# A minibinder against ribosomal protein uL24

The target was uL24, a protein of the large ribosomal subunit, from Myxococcota.

Target sequence: MAQRIKVGDEVIVISGVDKGKRGKVTRVLLDKNRVVVEGVNQVKRHLKATQAGPGGILEVEAPLSASNVMPVDPETGKPTRIKFQTKDGKKERIAKSGAALPTPQE

Starting binder, 75 residues: GPPTEAELADEMRMMRLLLLNPDKMRAAAARSPMARAYVRKVVRDLGENYRGSFTPDDREFFAFLQELIAEMDAQ

In silico complex, binder last:
């Protein structure tokens, strides 16, 4: 199955507590159909001050189901379903507007 | 003082999250004494107190944390 969400994509969360948030995909876990999205699904840990240093809050994004995000159409800026098209032997992801989603590095 | 079992479990969970987002943790360590102290605490706690077997993924993560400490010490 072709990969719907790739690292570097802008996505919008479509369900759950983070519904409506946007961010860039920083990691894709293909074997679990999960993604890590900047600024989304943050886990916060309150760290108490210790001998090793001051306390504070540590935030890290946890993975979420790829089914809970939609890619953003680069032309319209809105969430979009995509189609796969083969052009010149290359598979492209095409937004509803007809724009091809770029295939970023990493 | 020695960590509790709950603290070790939490640290392992956080370590696995950090592996998924290493550049974010690297950036946080650069900006935050709390993040740097947390990384040092985690490495010490797990190195001294972890009684389980590390998986290959855990070893990769442990290597990442040691690399991060070396970067922090170079700053």
């Amino acid at each position: 199955m072709a990969q719907r969400i790739k690292v570097g994509d802008e996505v919008i969360v479509i369900s759950g507590v983070d519904k409506g948030k946007r961010g860039k995909v920083t990691r894709v876990l293909l074997d679990k159909n999960r993604v890590v999205v900047e600024g989304v699904n943050q886990v916060k840990r309150h760290l108490k001050a210790t001998q090793a240093g001051p306390g504070g809050i540590l935030e890290v994004e946890a993975p979420l189901s790829a089914s809970n995000v939609m890619p953003v159409d680069p032309e319209t800026g809105k969430p979009t379903r995509i189609k796969f098209q083969t052009k010149d032997g290359k598979k492209e992801r095409i937004a509803k507007s007809g724009a091809a989603l770029p295939t970023p590095q990493e | 003082g020695p960590p509790t079992e709950a603290e070790l479990a939490d640290e392992m969970r956080m370590m696995r999250l950090l592996l998924l987002n290493p550049d974010k943790m690297r950036a946080a360590a650069a900006r935050s004494p709390m993040a740097r102290a947390y990384v040092r605490k985690v490495v010490r706690d797990l190195g001294e107190n972890y009684r389980g077997s590390f998986t290959p993924d855990d070893r990769e993560f442990f290597a990442f944390l040691q690399e991060l400490i070396a970067e922090m010490d170079a700053q």

The site lay mostly on β-strands, taking in target R27, L29 and V36, several residues between Q42 and L47, and the stretch from G56 to E61. Target P54, G55, A62 and P63 bordered that stretch in loops.

Nothing here was measured; every structure and every effect on binding is a prediction. Each step was built on the best design so far, the incumbent, and compared with it. Residues belong to the binder unless assigned to the target.

## The three helices

Step 1 was K24V, in helix 2. The starting design could not be placed reliably on the target, so the lysine had no assignable contacts. Following K24V, the binder was predicted to bind less tightly. Its placement was also uncertain, leaving no structural explanation.

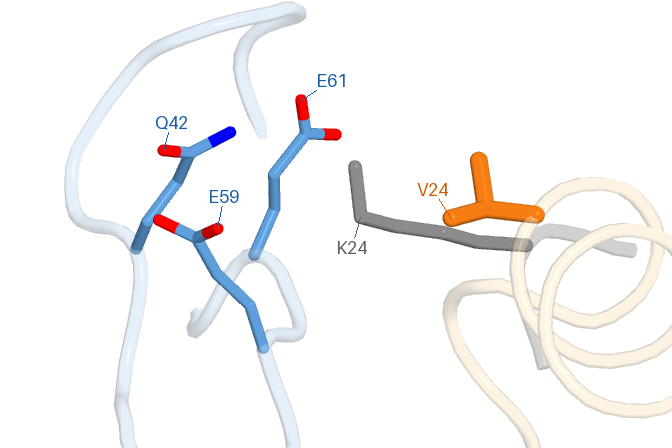
K24V with target Q42, E59 and E61, the old side chain in gray, the new one in orange and the target residues in blue. Here and below, any dashes link polar atoms that lie close in one sampled model; the text counts only contacts that most of the models share.

Step 2 paired D10E in helix 1 with A37S in helix 3, again with no known contacts to go on. I called the pair a predicted loser for binding. The binding mode remained unresolved, and neither replacement could be blamed individually.

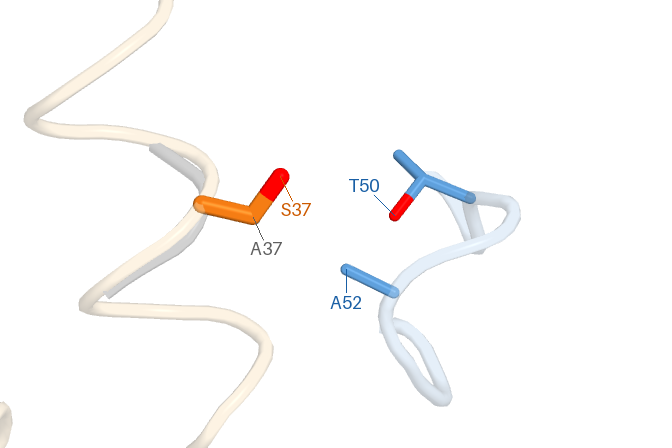
A37S with target T50 and A52, the old binder laid onto the new pose.

Step 3 was A28Q, at a helix 2 alanine whose partners were likewise unknown. Against the incumbent, its computed binding was judged better, and it took over. The binder now had a defined position, with Q28 lying against target L58 and E59 and hydrogen-bonding to the latter's backbone. A glutamine amide can reach a strand's exposed backbone, which probably helped fix the helix in register.

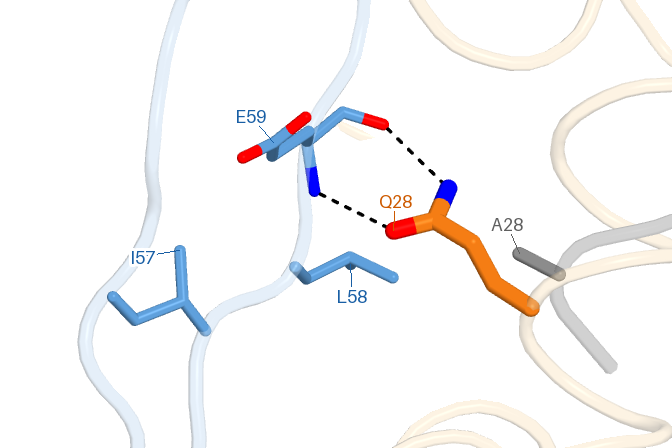
A28Q with target I57, L58 and E59.

## The end of helix 1 and the loop

Step 4 was N21H, in the loop after helix 1, where the asparagine only grazed target T26 and E61. With this replacement the binder was expected to bind about as tightly as the incumbent, which stayed. H21 met target V60 and E61 and hydrogen-bonded to the latter's backbone. However, L19 lost its backbone hydrogen bond to target R27, and K24 its packing against target E61, so gains and losses may have cancelled.

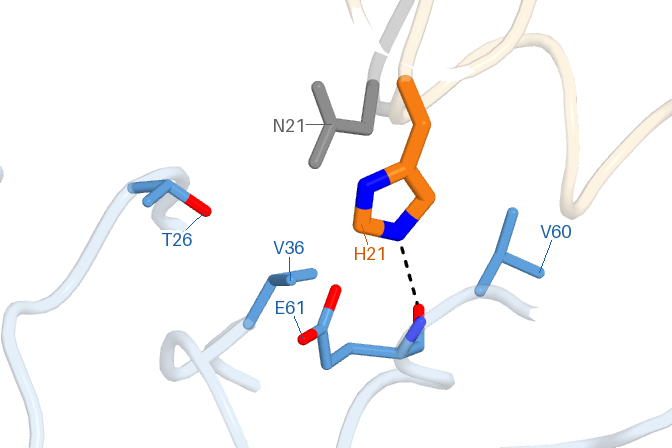
N21H with target T26, V36, V60 and E61.

Step 5 was L20E, at a helix 1 leucine nestled among target R27, L29, V36 and P63. I rated it a heavy loser for predicted binding. No dependable pose remained. The patch is largely nonpolar, and stripping water from a carboxylate to put it there was presumably costly.

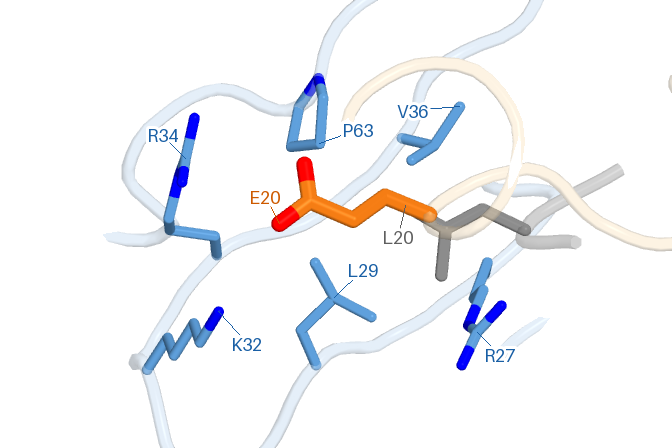
L20E with target R27, L29, V36 and P63.

Step 6, L17V, changed a helix 1 leucine that covered target V43, V60 and A62. The variant's modelled binding was judged far worse than the incumbent's. It too lacked a reliable placement. Valine is shorter and less comfortable in a helix, so it may have failed to fill this hydrophobic patch.

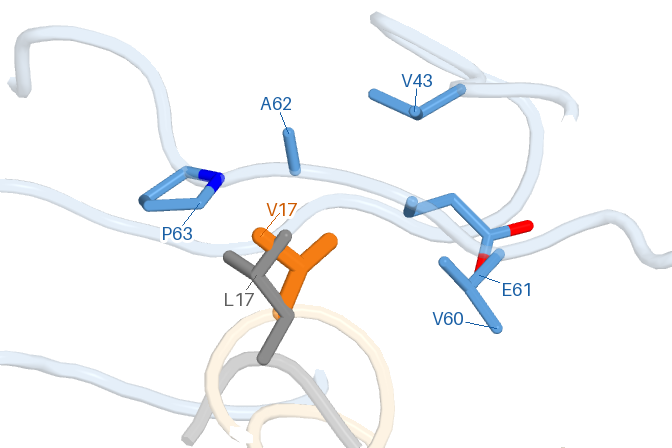
L17V with target V43, V60 and A62.

## Around target L47 and L58

Step 7 was M34A, in helix 3, where the methionine rested on target L47 and G55. Following M34A, the binder was predicted to bind more tightly, and it became the incumbent. Alanine kept both partners. My inference was that a small, helix-favoring residue fitted more easily beside the target loop.

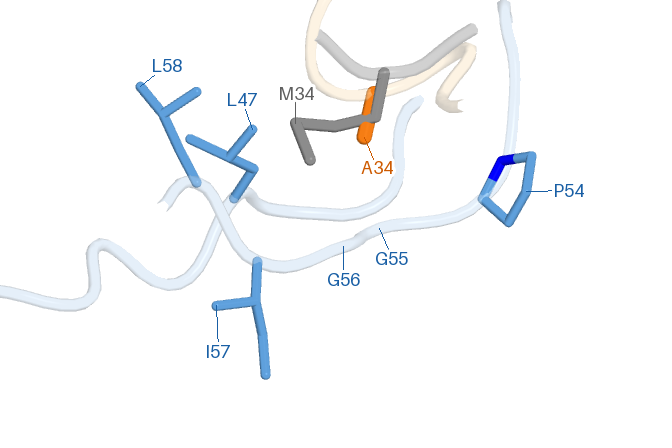
M34A with target L47, P54, G55 and G56.

Step 8 was L18M, at a helix 1 leucine touching target L58 and V60. I called it a predicted winner, and it was carried forward. Methionine itself only brushed those residues, but N21 and M25 both gained contact with target V60, and N21 hydrogen-bonded to the backbone of target E61. The benefit seemed indirect, as though the flexible side chain let its neighbors settle closer.

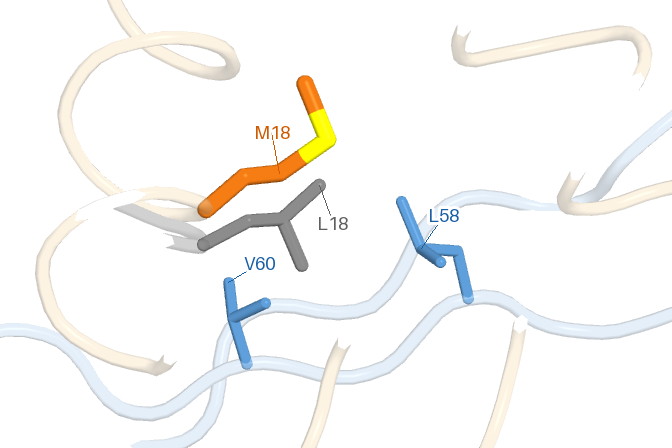
L18M with target L58 and V60.

## The patch beside target R27

Step 9 was L20Q, with the leucine still against target R27, L29, V36 and P63. Set against the incumbent, the variant was judged worse in predicted binding. Glutamine hydrogen-bonded to target R27 and kept the other contacts except target L29, while K24 gained a salt bridge to target E59. Apparently these polar gains did not repay the lost hydrophobic packing in this design.

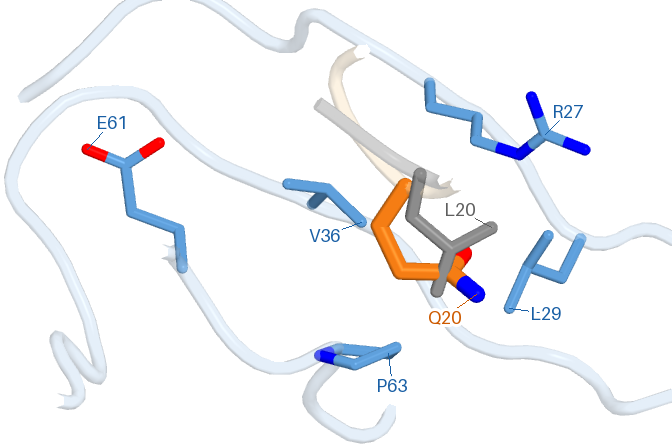
L20Q with target R27, L29, V36 and P63.

Step 10 combined L20E, at that same leucine, with A35F, at a helix 3 alanine just within reach of target L47 and L58. Following both replacements, the binder was expected to bind far less tightly. E20 formed a salt bridge with target R27 but gave up the leucine's packing, and F35 met target L58. K24 gained a hydrogen bond to the backbone of target E59, Q28 lost its own, and neither lay against that residue any longer. Step 5 made the glutamate the likelier culprit, although A35F was never tested alone.

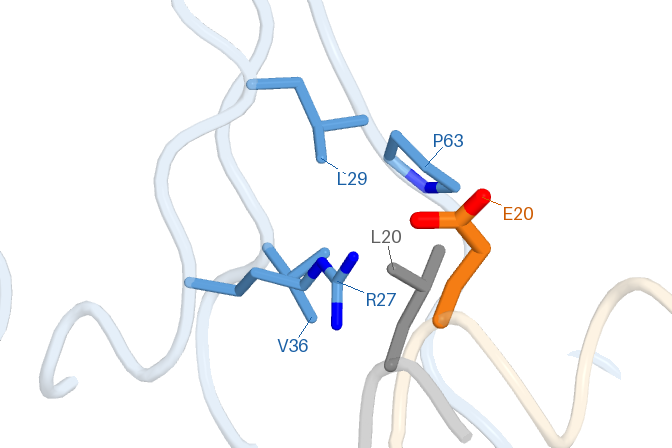
L20E with target R27, L29, V36 and P63.

## Along the target's hydrophobic face

Step 11 was M25R, in helix 2, where the methionine lay across target L58 and V60. I counted it a loser for predicted binding, by a wide margin. The complex no longer had a trustworthy geometry. Arginine is long enough to stand in for methionine, but its charge was probably unwelcome over two aliphatic side chains.

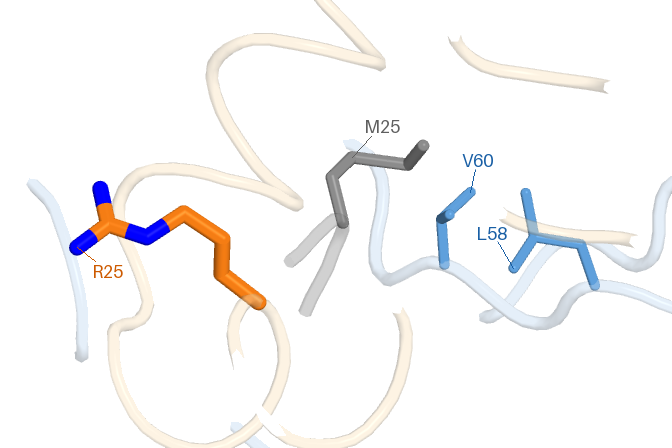
M25R with target L58 and V60.

Step 12 was A34V, at the alanine touching target L47 and G55. Its computed binding came out far worse than the incumbent's. Valine had the same partners, so the contacts did not explain the drop. Since alanine had also beaten methionine, I suspected a tight space, where a flexible chain could bend aside but a β-branched one could not.

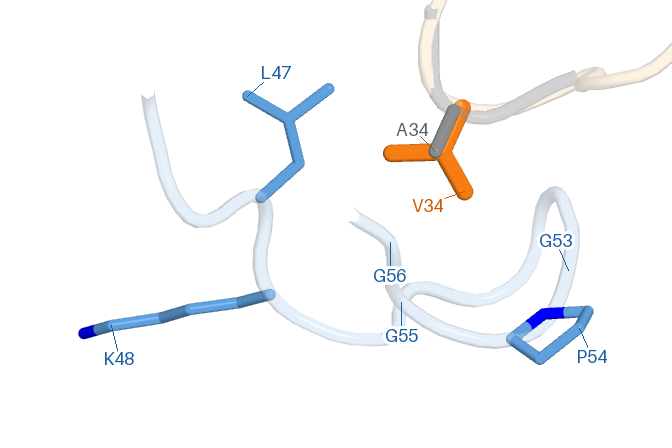
A34V with target L47, P54, G55 and G56.

Step 13, L17H, returned to the leucine on target V43, V60 and A62. With histidine there, the binder was predicted to hold the target less tightly. The ring reached the same residues, but is flatter and more polar. Together with the valine result, this suggested that the site needed both leucine's reach and its aliphatic character.

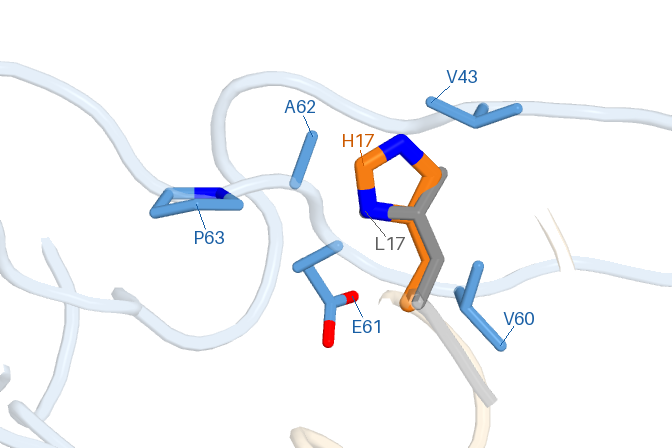
L17H with target V43, V60 and A62.

## Around target E61 and R45

Step 14 was N21M, at the asparagine that now touched target V60 and hydrogen-bonded to the backbone of target E61. I called it a major loser for modelled binding. Methionine lay against both residues without making that bond. M14 gained contact with target V60, but M25 lost it, and L17 came off target V43. Removing the polar link may have let the nearby packing slip.

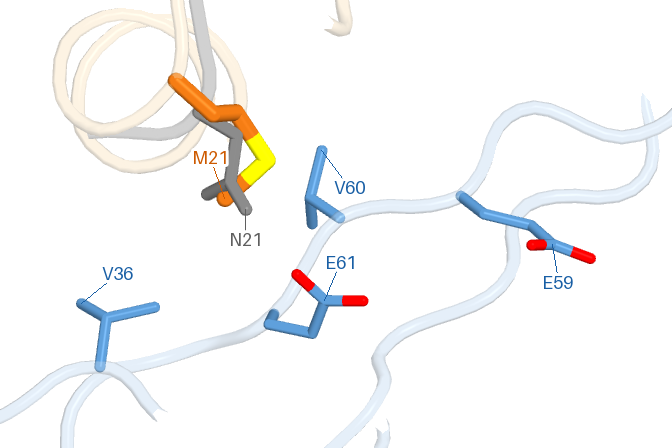
N21M with target V36, E59, V60 and E61.

Step 15 joined D10W to K24E. D10 had formed a salt bridge with target R45, while K24 lay along target E59 and E61 and bridged to the latter. The variant's predicted binding was judged far worse than the incumbent's, and its position became uncertain. Neither salt bridge could survive these replacements, and E24 would have faced two target glutamates, though I could not apportion the damage.

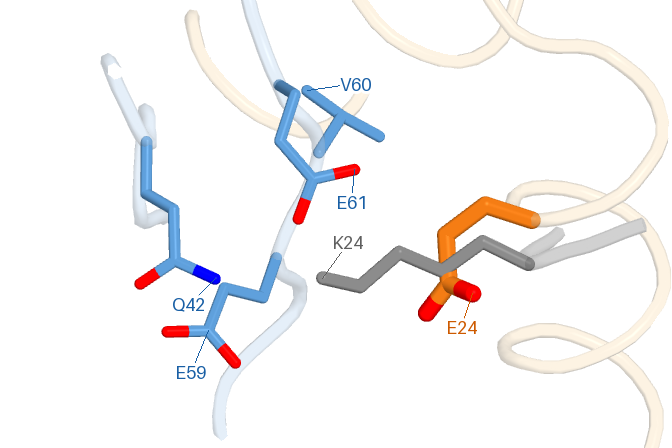
K24E with target E59, V60 and E61, the variant laid onto the earlier design's pose.

## The surroundings of target R27 and L58

Step 16 paired L19G in helix 1 with A35V in helix 3. L19 had only skimmed target R27, as A35 had target L47 and L58. Following these replacements, the binder was predicted to bind more tightly, and both were kept. The G19 backbone hydrogen-bonded to target R27 and V35 sat against target L58, although M25 left target V60 and Q28 left target L58. Easier access to the backbone, extra nonpolar surface on helix 3, or both could have been responsible.

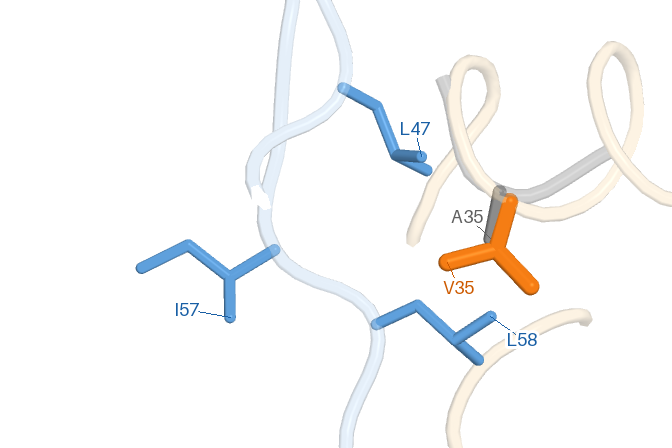
A35V with target L47, I57 and L58.

Step 17 was N21Y, with the asparagine still on target V60 and bonded to the backbone of target E61. I marked it a severe loser for predicted binding. Tyrosine leaned on target T26 and E61 without the hydrogen bond, and L17 again lost target V43. Histidine, tolerated in an earlier design, had made that bond, whereas methionine and tyrosine did not, so the bond probably mattered more than added surface.

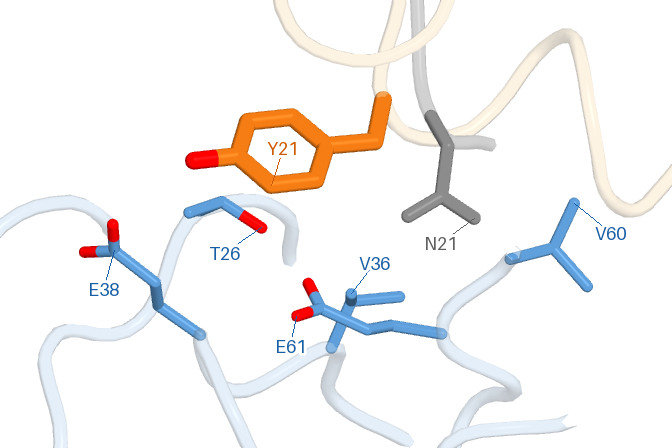
N21Y with target T26, V60 and E61.

Step 18 tried L20Q on this incumbent, whose leucine touched target R27, L29 and P63. Its computed binding was judged about equivalent, and leucine stayed. Glutamine retained those partners and hydrogen-bonded to target R27, while G19 lost its bond to that arginine. Keeping target L29 this time may explain why the replacement did less harm than in step 9.

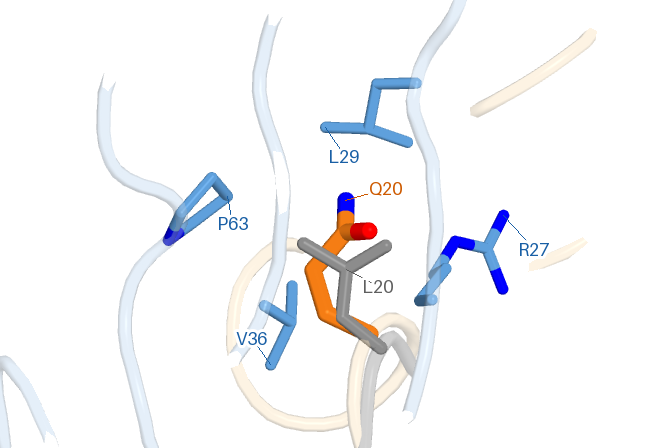
L20Q with target R27, L29, V36 and P63.

## The whole interface

The best design came from step 16 and carried L18M, L19G, A28Q, M34A and A35V. Its predicted binding was far better than the starting design's, and its interface was modelled with confidence.

Final sequence: GPPTEAELADEMRMMRLMGLNPDKMRAQAARSPAVRAYVRKVVRDLGENYRGSFTPDDREFFAFLQELIAEMDAQ

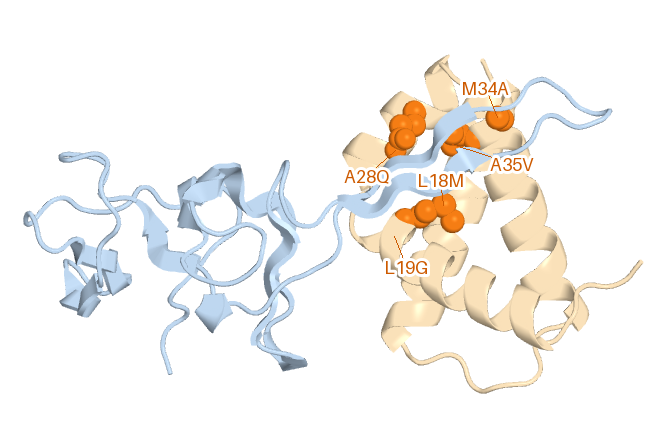
The final complex, with the target in pale blue, the binder in pale orange and the side chains that differ from the start as orange spheres.

The predictions favored a hydrophobic face matched closely to the target's strands. That meant leucine at 17 over target V43, V60 and A62, leucine at 20 beside target R27, L29 and P63, and methionines at 18 and 25 against target L58. In helix 3 they favored a small alanine at 34 by target L47 and G55. Valine at 35 was supported only in combination with glycine at 19. Y38 on target L47 and L58, and M14 on target R45, also made contact but were never varied.

Around that face, the predictions favored amides bonding to the target's backbone, Q28 to target E59 and N21 to target E61. They also favored keeping the complementary charges of D10 with target R45 and K24 with target E61, although those bridges were only removed together.

The things to avoid were glutamate at 20, arginine at 25, a shorter or more polar residue at 17, bulk or branching at 34, and large residues at 21 that forfeited the backbone bond. Glutamine at 20 was at best neutral for predicted binding, and only in the design where it kept the leucine's partners.